The target is bacterial ribosome-binding factor A.

Target sequence: MSRRSNNGSARQYPRTARLNELLREIIAEEIDHLDDDRLQLLTVTSVVVDGDLRHAQVFYDSLQGEEGDAEILEALGEMRWKLQGAIARQARMKHTPGLSFAPDHGVRSGARIESLLAELPEPGPEPTES

Starting nanobody, numbered sequentially: QVQLQESGGGLVQPGGSLRLSCAASGLTISNYIMGWFRQAPGKEREFVAMITKRGSKTDYADSVKGRFTISRDNGKNTVYLQMDSLKPEDTAVYYCAALRFSSSSPYLRANAVSWGQGTQVTVSS

All structures and effects on binding are estimates from a predictive model, not measurements.

## Mutations at 109 and 110

R109T+A110P is predicted to harm binding. In the binder's CDR3, Thr109 only grazes target Glu119, while Pro110 rests against target Leu116 and Leu120, which alanine touched lightly at most. Binder Phe101 loses target Ile113, perhaps because proline constrains the loop. The starting design remains the parent sequence, the best so far.

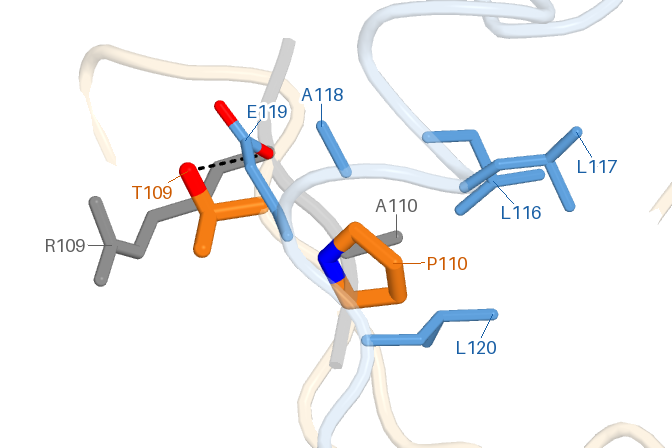
R109T+A110P near target Leu116 to Leu120, with old side chains gray, new ones orange and target residues blue. Dashes in these pictures mark polar contacts in a single prediction; the description keeps to bonds found in a majority of the models.

## Mutations at 57 and 104

There is reason to expect that K57V+S104T strengthens binding. CDR2 position 57 trades a salt bridge with target Glu71 for valine packing against target Gln64, while Thr104 keeps serine's backbone hydrogen bond to target Arg24. The salt bridge thus appears dispensable, though neither mutation can be credited alone. This variant becomes the parent sequence.

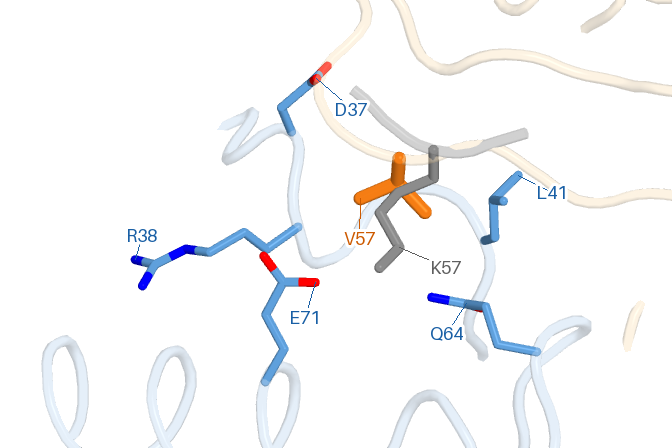
K57V near target Gln64 and Glu71.

## Mutations at 55 and 101

The prediction for G55L+F101S is a large loss, with no reliable binding arrangement. In the parent sequence, the Gly55 backbone hydrogen-bonds to target Asp37 and Phe101 covers target Leu41. Leucine may distort a turn suited to glycine, and serine offers little hydrophobic surface.

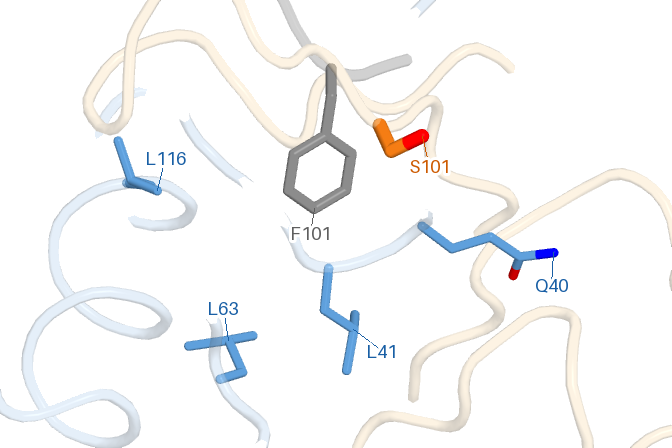
F101S near target Leu41 and Leu63.

## Mutations at 105 and 108

Versus the parent sequence, S105F+L108R is predicted to be a much weaker binder. Phe105 lies against target Arg24, giving up a backbone hydrogen bond to target Thr43. Leu108 had nestled against target Leu42, Thr43 and Ser62, whereas arginine only brushes the surface, suggesting that this site suits a nonpolar side chain.

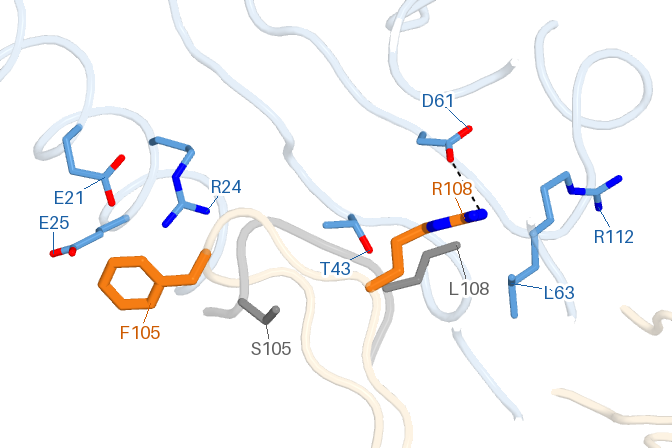
S105F+L108R near target Arg24, Thr43 and Leu63.

## Mutations at 52, 104 and 112

According to the prediction, T52K+T104A+A112V binds far worse than the parent sequence. Lys52 touches target Asp37 but lacks threonine's hydrogen bond to it, Ala104 loses the bond to target Arg24, and Val112 finds no lasting partner. The binder shifts, and its residues 53, 55 and 56 lose their backbone bonds to Asp37. A complementary charge seems a poor replacement for this network.

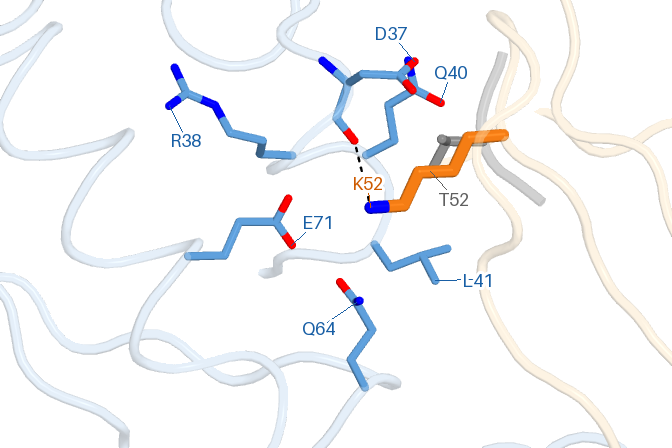
T52K near target Asp37, Gln40 and Leu41.

## Mutations at 106 and 112

P106T+A112W is expected to be very harmful to binding. Thr106 meets target Arg24 as proline did, and Trp112 leans on target Leu120, which alanine only skimmed. These contacts do not explain the loss.

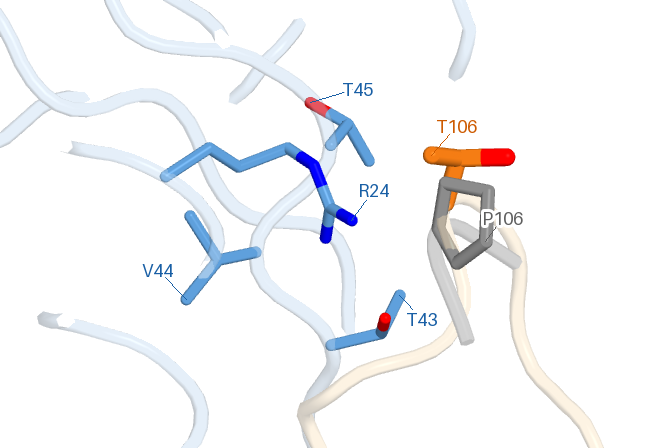
P106T near target Arg24 and Thr43.

## Mutations at 53 and 106

There is reason to expect that K53Y+P106L greatly weakens binding, and the model settles on no dependable complex. Tyrosine cannot reproduce the salt bridge from Lys53 to target Asp35, and leucine replaces the rigid proline beside target Arg24. Either could be responsible.

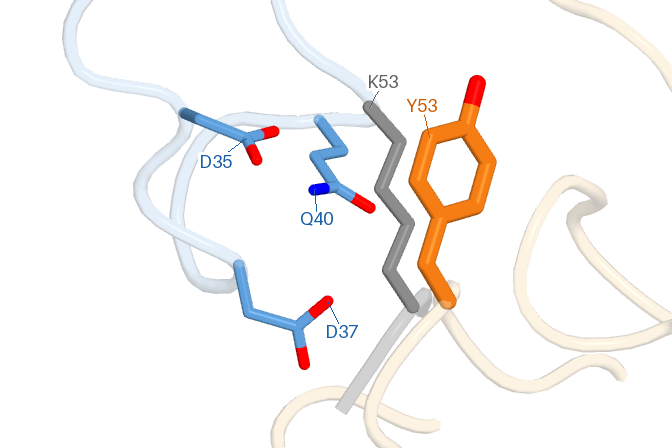
K53Y near target Asp35, Asp37 and Gln40.

## Mutations at 104 and 106

The computed verdict on T104S+P106G is a loss. Ser104 retains the backbone bond to target Arg24, but Gly106 gives up proline's packing there. As the binder shifts, its Ser105 loses the bond to target Thr43 and its Leu108 leaves target Leu42, possibly reflecting a more flexible CDR3.

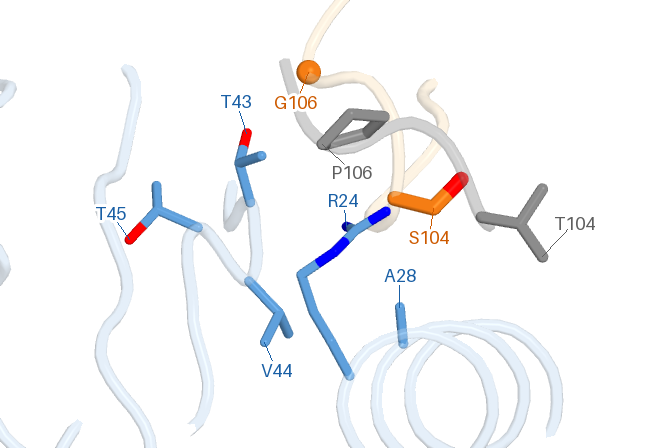
T104S+P106G near target Arg24, Ala28 and Thr43.

## Mutations at 101 and 103

Versus the parent sequence, F101S+S103A is predicted to be the weaker binder. The binder moves, and Ser101 lacks phenylalanine's contact with target Leu41. Ala103, where serine lay against target Asp32, tucks against target Ala28 and Ile31 and makes backbone hydrogen bonds to Asp32 and Val44. The lost hydrophobic contact may outweigh these additions.

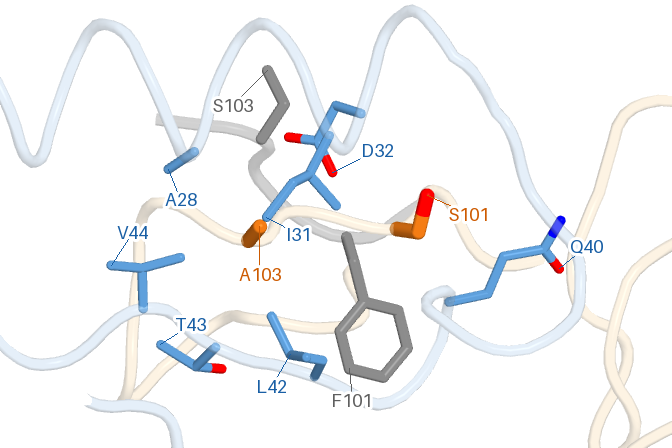
F101S+S103A near target Ala28, Ile31 and Asp32, with the old binder laid onto the new pose.

## Mutations at 54, 57 and 110

According to the prediction, R54Y+V57K+A110H binds much worse than the parent sequence. Tyr54 hydrogen-bonds to target Asp35 but forfeits arginine's salt bridge, Lys57 regains its pairing with target Glu71, and His110 makes only glancing contact. The binder shifts, drawing its Leu108 off target Leu42. Recovering one ion pair apparently cannot offset the other changes.

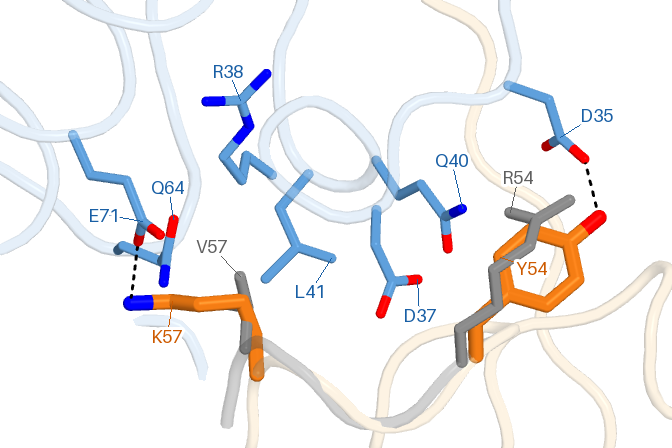
R54Y+V57K near target Asp35, Asp37 and Glu71.

## Mutations at 106 and 107

P106Y+Y107W is predicted to be detrimental to binding. Tyr106 keeps the contact with target Arg24 and adds a hydrogen bond to target Glu21, while Trp107 loses tyrosine's faint touch on target Thr43. Binder Leu108 again leaves target Leu42, so the added bulk may unsettle the loop.

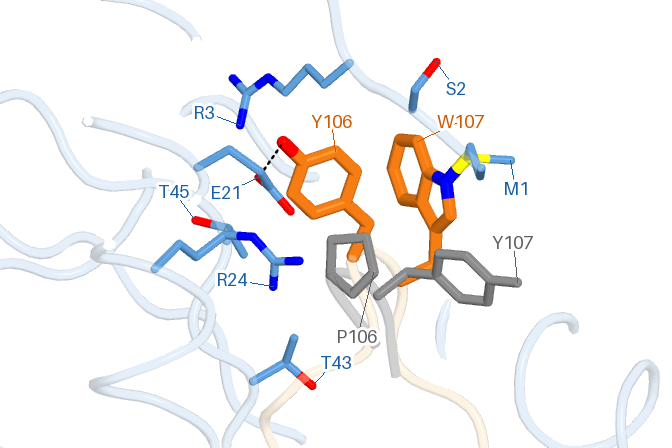
P106Y+Y107W near target Glu21, Arg24 and Thr43.

## Mutations at 101, 103 and 111

There is reason to expect that F101I+S103A+N111L makes binding stronger. Ile101 keeps target Leu41 and adds Leu63. Ala103 again fits against target Ala28 and Ile31, with backbone bonds to Asp32, Thr43 and Val44. Leu111 rests on target Ala118, whereas asparagine only grazed Leu120. Since S103A also appeared in a losing variant, any benefit from it probably depends on its companions, such as a hydrophobic residue at 101. All three pass into the parent sequence.

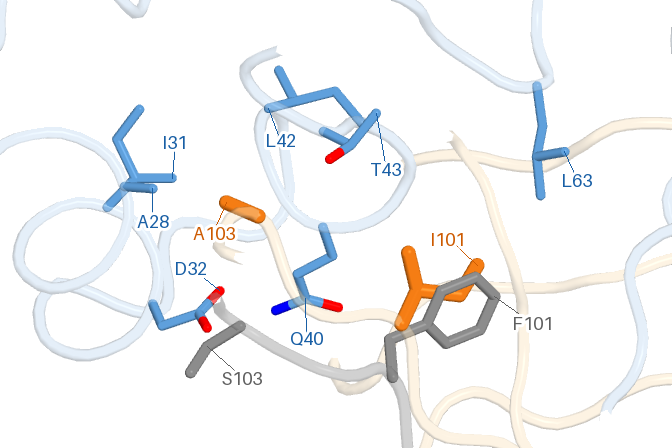
F101I+S103A near target Ala28, Ile31 and Leu63.

## Mutations at 56 and 103

The modelled result for S56I+A103D is a large loss. Ile56 keeps its backbone bond to target Asp37 but lacks serine's side-chain bond. Asp103 loses alanine's packing and backbone bonds, retaining only a light touch on target Thr43 as the binder shifts. A carboxylate plausibly fits poorly between the target's nonpolar Ile31 and acidic Asp32.

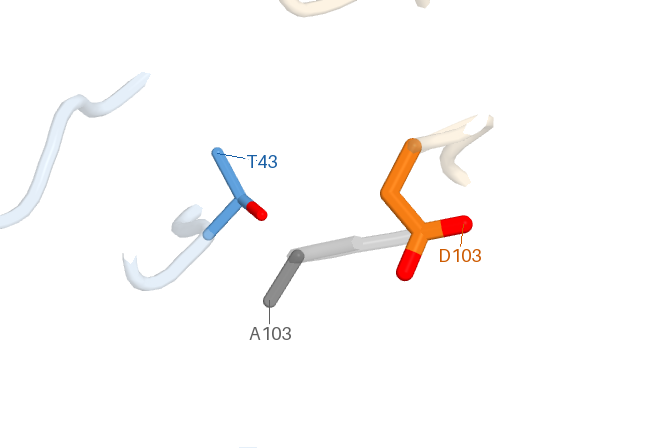
A103D near target Thr43, with the old binder laid onto the new pose.

## Mutations at 53 and 106

Versus the parent sequence, K53A+P106D is expected to be a far weaker binder. Ala53 preserves backbone bonds to target Asp37 and Gln40 but loses lysine's packing and its salt bridge to target Asp35. Asp106, like the proline it replaces, makes only marginal contact. Binder Ala110 also loses backbone pairing with target Leu116 and Ala118, so both charge and loop shape may contribute.

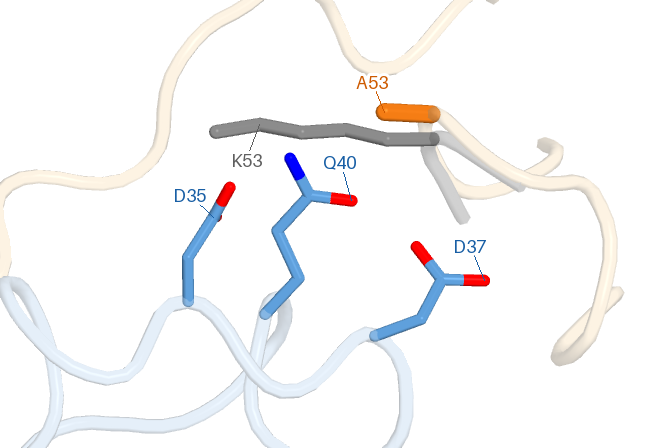
K53A near target Asp35, Asp37 and Gln40.

## Mutations at 33 and 112

According to the prediction, I33V+A112V binds better than the parent sequence. In CDR1, the shorter Val33 keeps target Leu41 but releases Gln40. Val112 packs against target Leu117, which alanine only brushed, and pairs its backbone with target Ala118, as suits a strand-favoring residue. A112V made no such contacts in its earlier, losing variant, so its value probably depends on context. Both mutations are retained.

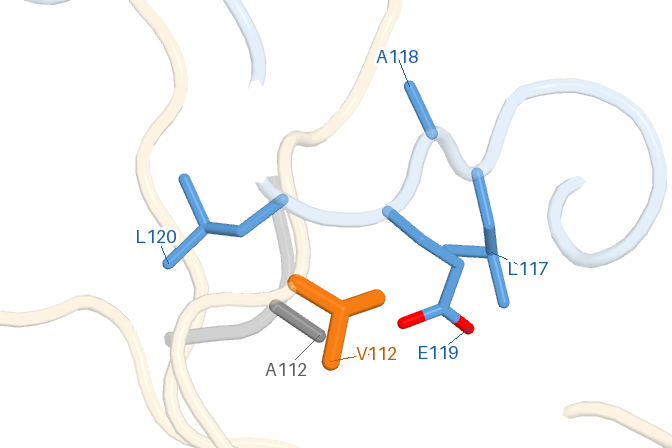
A112V near target Leu117 and Ala118.

## The resulting design

The best design carries I33V+K57V+F101I+S103A+S104T+N111L+A112V and is predicted to bind far better than the starting nanobody, with a confidently modelled interface.

Final sequence: QVQLQESGGGLVQPGGSLRLSCAASGLTISNYVMGWFRQAPGKEREFVAMITKRGSVTDYADSVKGRFTISRDNGKNTVYLQMDSLKPEDTAVYYCAALRISATSPYLRALVVSWGQGTQVTVSS

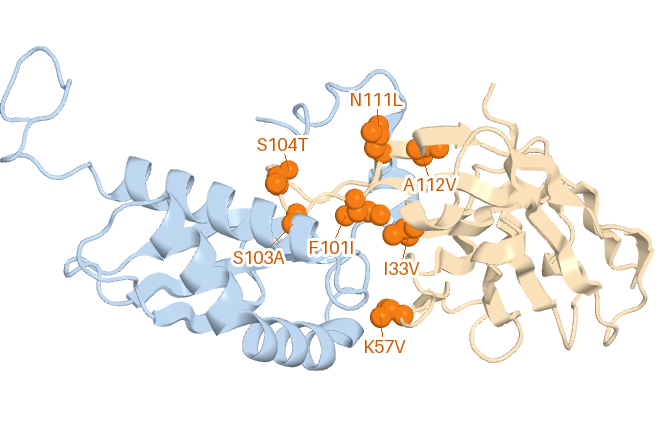
The final complex, with the target pale blue, the binder pale orange and side chains that differ from the start as orange spheres.

Because mutations always came in combination, preferences at single positions are inferences. At the target's acidic Asp35 and Asp37, the predictions favor an intact CDR2: positive side chains at 53 and 54, small hydroxyl-bearing ones at 52 and 56, and glycine at 55.

At the target's Leu41, Leu42 and Leu63, they favor hydrophobic binder residues, here Val33, Met50, Ile101 and Leu108. A small, uncharged residue at binder position 103 suits target Ala28 and Ile31 and lets the backbone reach Val44. Along the target's Leu116 to Leu120, the preference is for backbone pairing through binder positions 110 and 112, with moderately sized aliphatic side chains at 111 and 112.

The predictions argue against serine at binder position 101, aspartate at 103, arginine at 108 and disturbance of the CDR2 bonds to target Asp37. Binder Pro106 also seems worth keeping despite its sparse contacts, since every variant replacing it is predicted to bind worse.